User: The target is an ATPase from a Deltaproteobacteria bacterium: MRQDRNIKEKGHDPYDEGRKYSEGTYCPDCGAVYQQGRWVWPEKAVKDGEPLFCPACRRIRDDFPAGEVLFTGTYLENHGKEVLNLIQNIIDGAKERTPLKKVIELKQNRGEILVRLTDDHLARQIGDAVYRAYSGDLELKYSDEEKFVRLYWHRDE

The starting nanobody, numbered sequentially, is: QVQLVESGGSLVQPGGSLRLSCAASGRGVFNYDMGWFRQAPGKEREFVAAINWSGSKTNYADSAKGRFTLSRDNTKNTVYLQMNSLKPDDTAVYYCAAISGGDYRADVAYVAYWGQGTQVTVSS

Modelled complex:
């Protein structure tokens, strides 16, 4: 069963909204470049603009996620690798499309996977994908104050 | 903030095999594709191989194809370069690299972090 809770109008993102960057600004941590209103992976490496950490790398440095997904249950004891592979594939695809979708932390223990992310939509995408592929129970909680989403997925067996 | 530690460099005979390891740690380590570059004396550092985080995509330089295999163990945040059929031309310092970008690029300019390097020498 999938349940969405606390979904409201989006709040302000303290790391991104309303900020203007000059064309060619680059992130010293990841090499992303600000071009035409967006952070992108440039076709050729560029380090001749203003150096400034991108919003995702700032969140990583501050340990300040925009989304978290906690997977629990005994199903993970026998199928944890399959679930983790799906999560990793989604994150790889997201990283290819945009520099702003990054992982702050991924931990795996017996019966548990925790992923903390710089992007709330990526957290939703991951939770939804695991739910579609492996069923279980999915709950989503959204905080209006900080544009933060937390998902809980659970499956035994 | 990411740290990379290589190991496994050694002296081997032509035709021999060697396995290099690179352990990655630090905040944000999962955001990087991982790869290997090498630098022979008097030459520019050149791309050898790269692998994305899930291990679903790999990229090899032409000189490595068919002889080298890159794999990744994400439970230990470690990448391995299995090198077979080694030739004297493979003699170089091999550097582990944490690579930014969405497609595990083969360009030194996208390398955010380098390891210290491990020497591979292929000689009789």
């Amino acid at each position: 069963m999938r349940q969405d809770r606390n979904i409201k109008e989006k709040g302000h993102d303290p790391y991104d909204e309303g900020r203007k960057y000059s064309e060619g600004t680059y992130c010293p941590d990841c090499g992303a470049v600000y071009q035409q209103g967006r952070w992108v992976w440039p076709e050729k490496a560029v380090k001749d603009g203003e150096p400034l950490f991108c919003p995702a790398c700032r969140r990583i440095r501050d340990d300040f996620p925009a989304g978290e997904v906690l997977f629990t249950g005994t199903y993970l004891e026998n199928h944890g690798k399959e679930v983790l592979n799906l999560i990793q594939n989604i994150i790889d695809g997201a990283k290819e499309r945009t520099p702003l979708k990054k992982v702050i932390e991924l931990k795996q223990n017996r019966g548990e996977i925790l992923v903390r992310l710089t992007d709330d939509h990526l957290a939703r995408q991951i939770g939804d994908a695991v739910y579609r592929a492996y069923s279980g129970d999915l709950e989503l909680k959204y905080s209006d104050e900080e544009k933060f989403v937390r998902l809980y997925w659970h499956r035994d067996e | 903030q990411v740290q990379l530690v290589e190991s496994g460099g050694s002296l081997v005979q032509p035709g021999g095999s060697l396995r290099l390891s690179c352990a990655a740690s630090g905040r944000g380590v999962f955001n990087y594709d991982m790869g290997w570059f090498r630098q022979a004396p008097g030459k520019e550092r050149e791309f050898v191989a790269a692998i994305n985080w899930s291990g679903s995509k790999t990229n090899y330089a032409d000189s490595a194809k068919g002889r080298f295999t890159l794999s990744r163990d994400n439970t230990k945040n470690t990448v391995y370069l299995q090198m077979n059929s080694l030739k004297p031309d493979d003699t170089a310092v091999y550097y582990c690299a944490a690579i930014s970008g969405g497609d595990y690029r083969a360009d030194v300019a996208y390398v955010a972090y380098w390891g210290q390097g491990t020497q591979v020498t292929v000689s009789s």

Expert: All structures and binding effects here are computed predictions, not measurements.

User: The binder's F30 contacts target K95 and V103, and its S100 hydrogen-bonds to target C30's backbone. Is this binder improved by F30Q+S100N?

Expert: It appears not; predicted binding worsens sharply, with no reliable pose. This step cannot separate the two mutations, and the starting design remains the parent sequence.

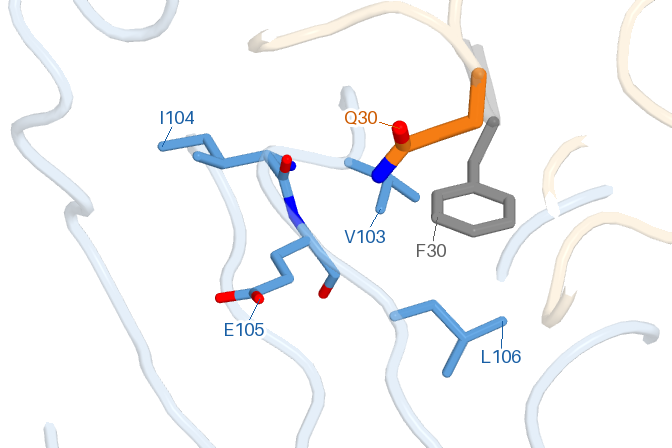
F30Q near target V103 and L106, with the old side chain gray, the new orange and the target blue. Here and below, any dashes link polar atoms that lie close in one sampled model; the description keeps to bonds found in a majority of the models.

User: W53 in CDR2 rests against target Q88, I91, V103 and L106, and A109 in CDR3 against target A45. Does W53F+A109W cost us anything in binding?

Expert: Yes, much predicted binding is lost, and the placement becomes uncertain. A smaller ring may underfill one site, or tryptophan may crowd the other.

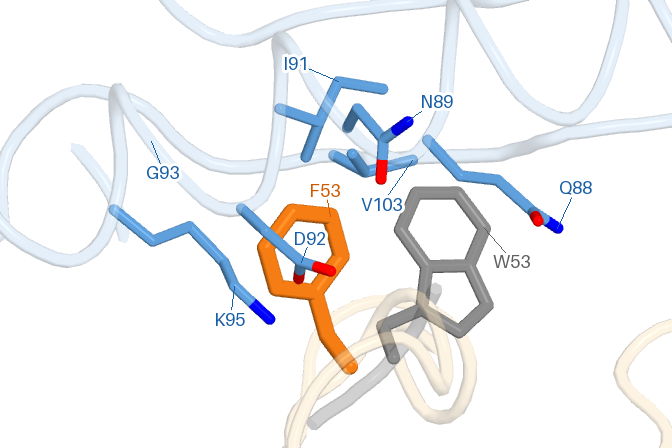
W53F overlaid on the parent pose, near target Q88, I91 and V103.

User: R105 in CDR3 only grazes target W41, P42 and E43. Does R105L bring about stronger binding?

Expert: No, modelled binding weakens greatly, without a settled pose. Such light contacts do not explain this, though arginine's charge may suit the acidic E43.

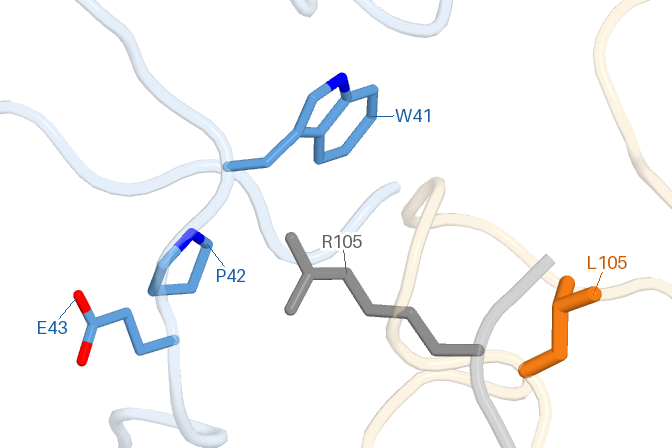
R105L near target W41, P42 and E43.

User: S100 in CDR3 sits against target C30 and bonds to its backbone. Does the S100D variant bind more tightly than the parent sequence?

Expert: No, far less tightly by prediction, with no dependable pose. A negative charge may be unwelcome near target D29.

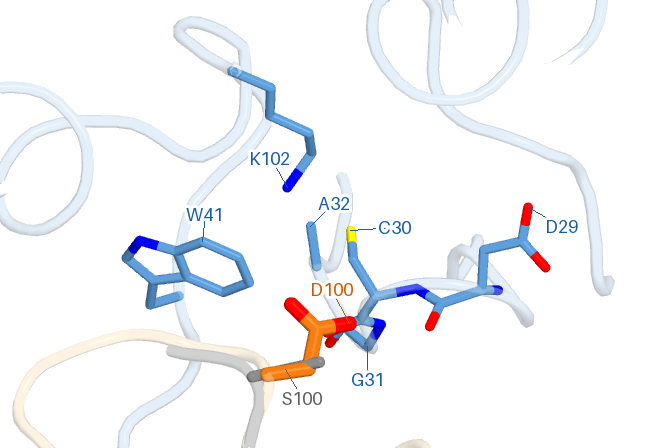
S100D overlaid on the parent pose, near target D29 and C30.

User: S54 in CDR2 touches target Q88 and hydrogen-bonds to N89 and D92, while S100 meets target C30. Would S54F+S100N help or hurt?

Expert: Hurt, badly, in the prediction, and no clear pose emerges. Phenylalanine cannot make serine's side-chain hydrogen bonds, but its effect is not isolated.

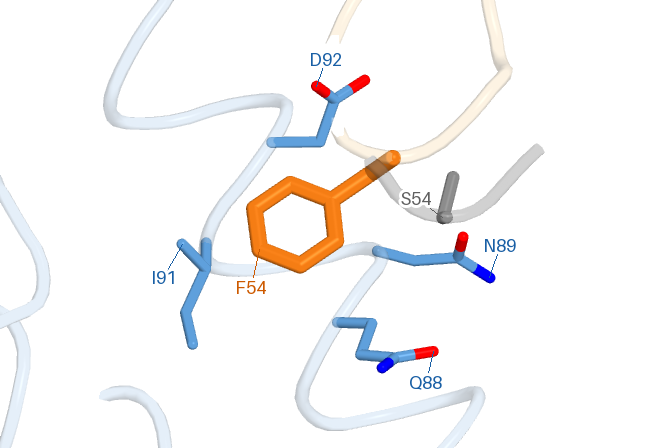
S54F near target Q88, N89 and D92.

User: N31 in CDR1 lies against target K102 and V103, bonding to the latter's backbone. G102 in CDR3 skims target W41 and E96. Is the binder improved by N31W+G102R?

Expert: It appears not; computed binding is far worse and the pose unresolved. Both mutations add bulk, so either might crowd the interface.

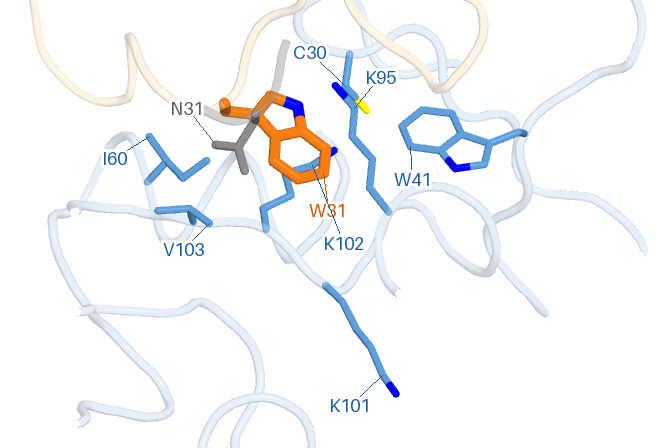
N31W near target K102 and V103.

User: R105 brushes target W41 to E43. Y110, also in CDR3, bonds to the backbone of target P42 and E43 and rests on P42 and A45. Does R105S+Y110N cost us anything?

Expert: Yes, predicted binding drops steeply, with no trustworthy pose. Shortening both side chains may leave this target loop poorly covered.

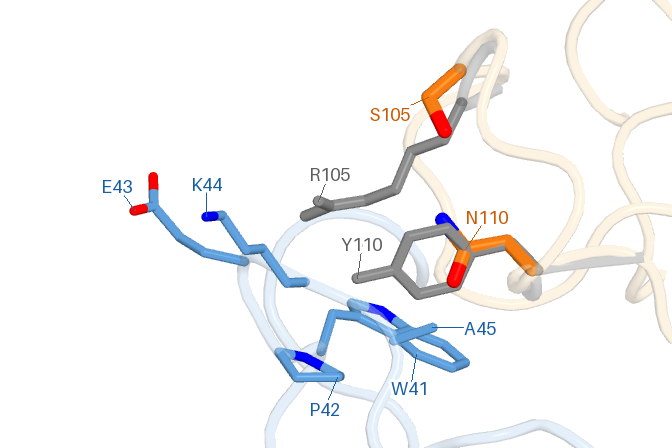
R105S+Y110N overlaid on the parent pose, near target W41 to A45.

User: Does R105M, replacing that same lightly touching arginine, bring about stronger binding?

Expert: No, modelled binding weakens greatly, again without a firm pose. Methionine is long and flexible, yet fares like leucine, suggesting that arginine's charge or hydrogen bonding matters.

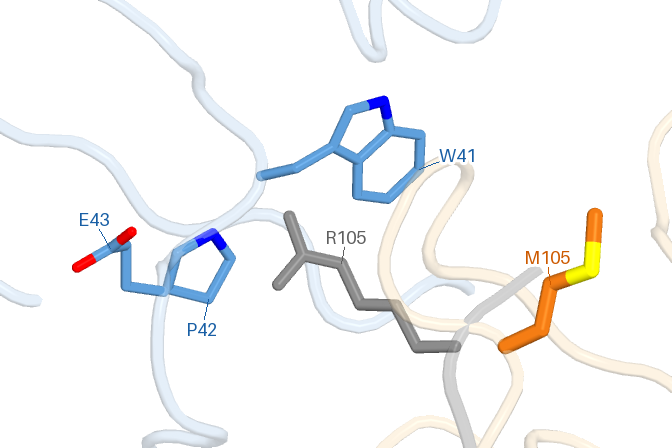
R105M overlaid on the parent pose, near target W41, P42 and E43.

User: F30 in CDR1 leans on target V103, and its backbone bonds to target K95. Does the F30G variant bind more tightly?

Expert: No, it is predicted to bind less tightly. Glycine only grazes K95, and although binder N31 picks up a backbone bond there, the ring's hydrophobic packing is probably missed.

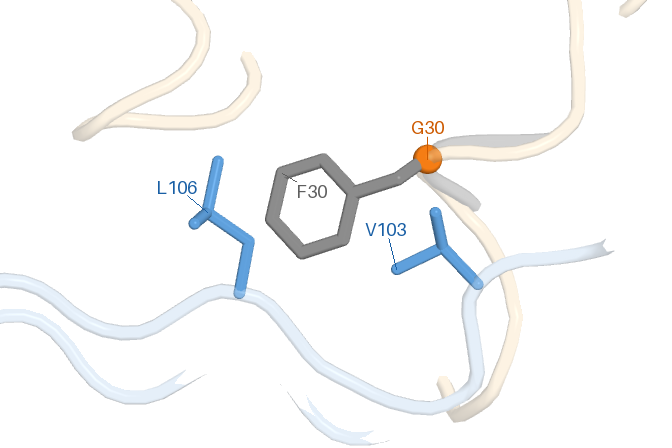
F30G near target V103 and L106.

User: S100 bonds to target C30, and D103 in CDR3 hardly reaches target E96. Would S100N+D103V help or hurt?

Expert: Help, according to the prediction, so this becomes the parent sequence. N100 keeps the C30 bond and adds packing on target W41, while V103 makes no lasting contact. The extra packing or the removal of an acid near E96 could be responsible. S100N is evidently tolerable here, which casts suspicion on its earlier partners, F30Q and S54F.

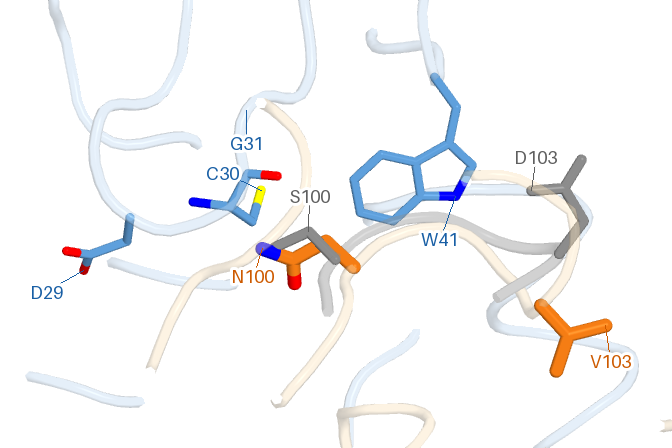
S100N+D103V with target D29, C30, G31 and W41.

User: G101 in CDR3 just brushes target W41. Is the binder improved by G101R?

Expert: It appears not; predicted binding worsens sharply. Arginine packs against W41 and bonds to target P42's backbone, so the contacts do not explain the loss. The loop may need glycine's flexibility.

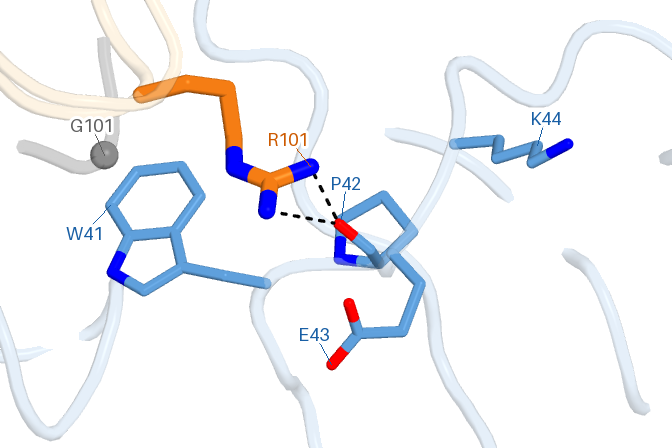
G101R near target W41 and P42.

User: N52 in CDR2 touches and hydrogen-bonds to target D92. Does N52H cost us anything?

Expert: Yes, a great deal of predicted binding, and the pose becomes unreliable. Histidine's ring may not fit where the compact amide meets the target helix.

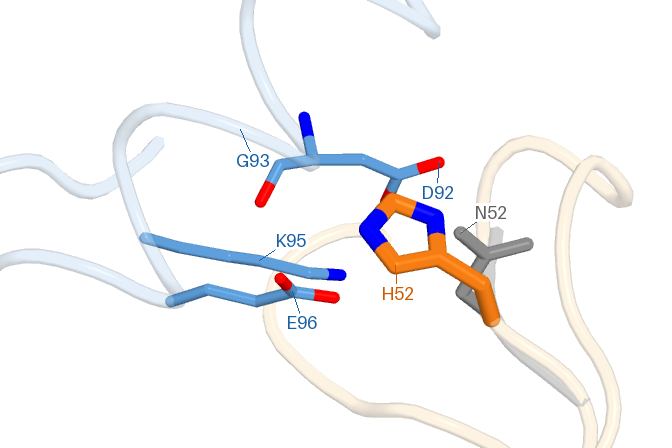
N52H overlaid on the parent pose, near target D92 and K95.

User: D33 in CDR1 forms a salt bridge with target K95 but lies near the like-charged D92. Does D33S bring about stronger binding?

Expert: No; predicted binding roughly matches the parent sequence, which keeps D33. Serine scarcely reaches K95, so the lost attraction and relieved repulsion may cancel.

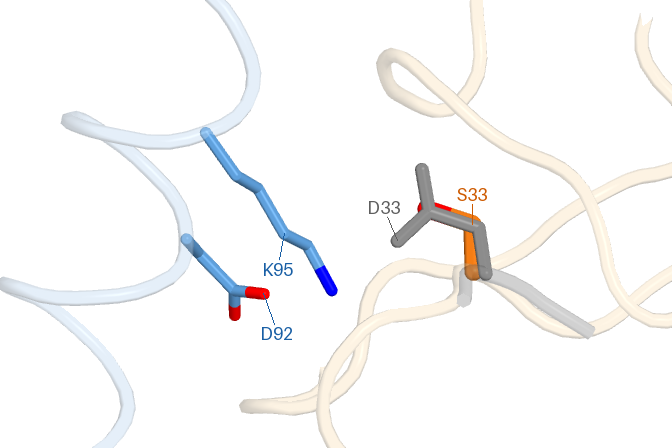
D33S near target D92 and K95.

User: Y32 in CDR1 now makes only glancing contact with target K95. Does the Y32E variant bind more tightly?

Expert: No, far less tightly in the model, with no convincing pose. That slight contact offers little explanation; the ring may support the binder's own loops.

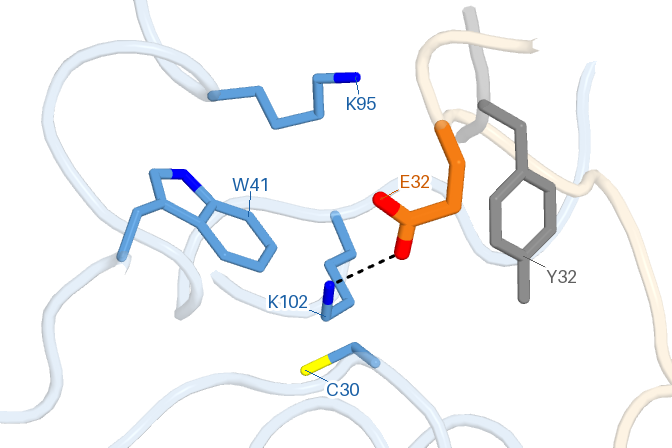
Y32E near target C30, W41, K95 and K102.

User: Would D33Y, replacing the aspartate beside target D92 and K95, help or hurt?

Expert: Hurt, by prediction. Tyrosine only skims target D92, K95 and E96. Since serine also gives up the salt bridge without penalty, bulk is the likelier problem.

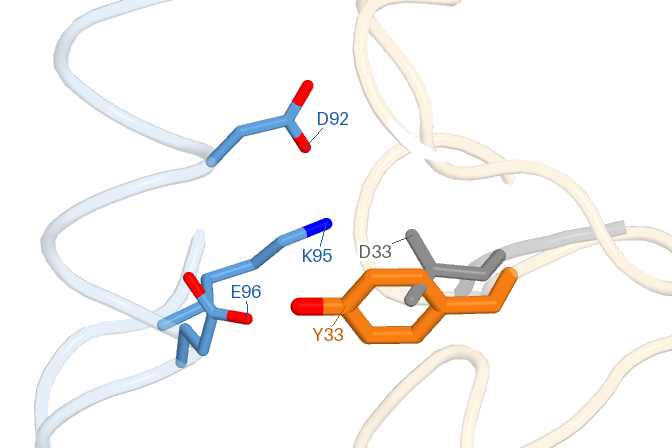
D33Y near target D92, K95 and E96.

User: N100 bonds to target C30's backbone and rests against C30 and W41. Is the binder improved by N100Q?

Expert: It appears so; predicted binding strengthens, and Q100 joins the parent sequence. Glutamine packs on C30, though without the hydrogen bond in this model. Binder F30 gains contact with target Q88 and Y32 a backbone bond to K95, while W53 loses packing on Q88 and I91. The benefit may come from the loops resettling.

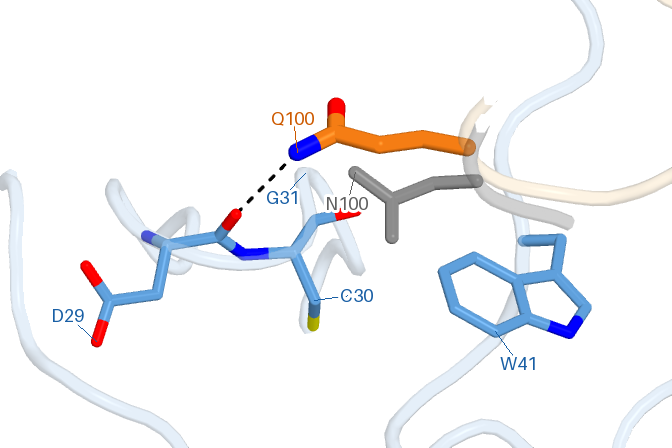
N100Q near target C30 and W41.

User: F30 now rests on target Q88 and L106, with its backbone bonded to K95. Does F30Q alone cost us anything?

Expert: Yes, predicted binding falls heavily. Glutamine keeps the backbone bond and touches target V103, but the Q88 and L106 packing goes, as does binder Y32's bond to K95. Together with the glycine result, this suggests the site wants a large hydrophobic side chain.

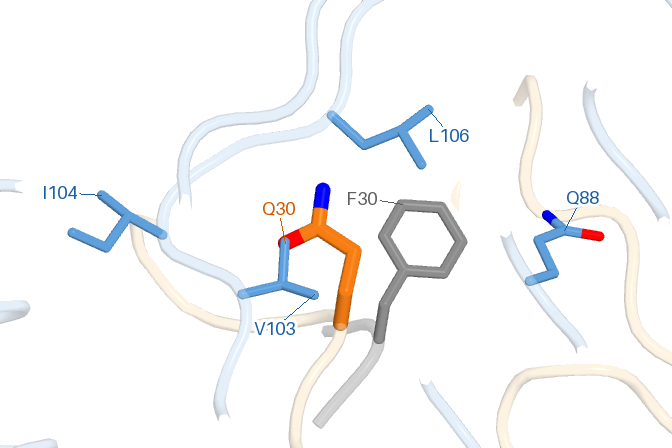
F30Q near target Q88, V103 and L106.

User: Y110 now bonds to the backbone of target E43 and A45 and leans on A45. Does Y110F bring about stronger binding?

Expert: Yes, stronger binding is predicted, and the mutation is kept. Phenylalanine gives up those bonds and packs against target K44 and A45. Without the hydroxyl, the ring may settle better against their nonpolar parts.

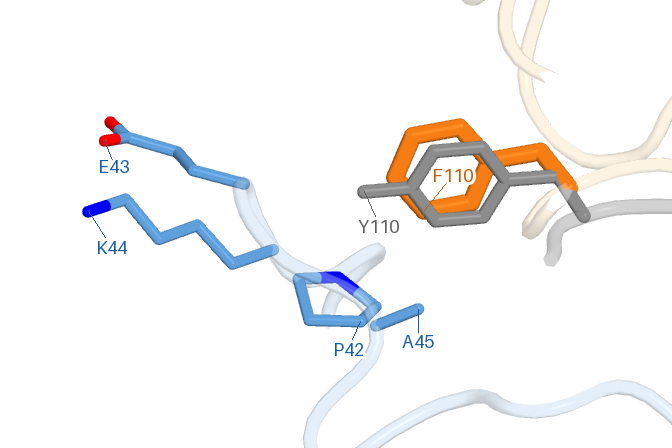
Y110F near target E43, K44 and A45.

User: Which design comes out best overall?

Expert: The one carrying S100Q+D103V+Y110F, with a confidently modelled interface and far better predicted binding than the start: QVQLVESGGSLVQPGGSLRLSCAASGRGVFNYDMGWFRQAPGKEREFVAAINWSGSKTNYADSAKGRFTLSRDNTKNTVYLQMNSLKPDDTAVYYCAAIQGGVYRADVAFVAYWGQGTQVTVSS

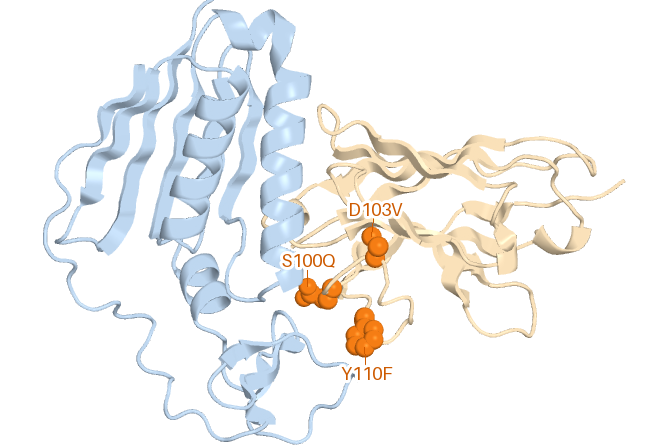
The final complex, with the target pale blue, the binder pale orange and the mutated side chains as orange spheres.

User: What does this target want from a binder?

Expert: Against the target helix bearing D92 and K95, the predictions favor compact polar side chains: N52 and S54 at D92, and aspartate or serine at binder position 33. Binder K57 pairs with target E96, though it is never varied. Beside the helix, they favor hydrophobic F30 against target L106. N31 and W53 also contact the target, but are changed only in pairs, so their individual needs remain uncertain.

In CDR3, they favor a neutral amide at 100, preferably glutamine, which in the final model bonds to target C30 and packs on W41. They also favor glycine at 101, arginine at 105, finally bonded to target P42's backbone, and phenylalanine at 110 against target K44 and A45. Valine at 103 is carried along without separate evidence.

The predictions argue against acids at binder positions 32 and 100, bulkier replacements at 33, 52 and 101, and giving up F30 or R105. Even residues that scarcely touch the target can matter, and extra contacts alone do not ensure better predicted binding.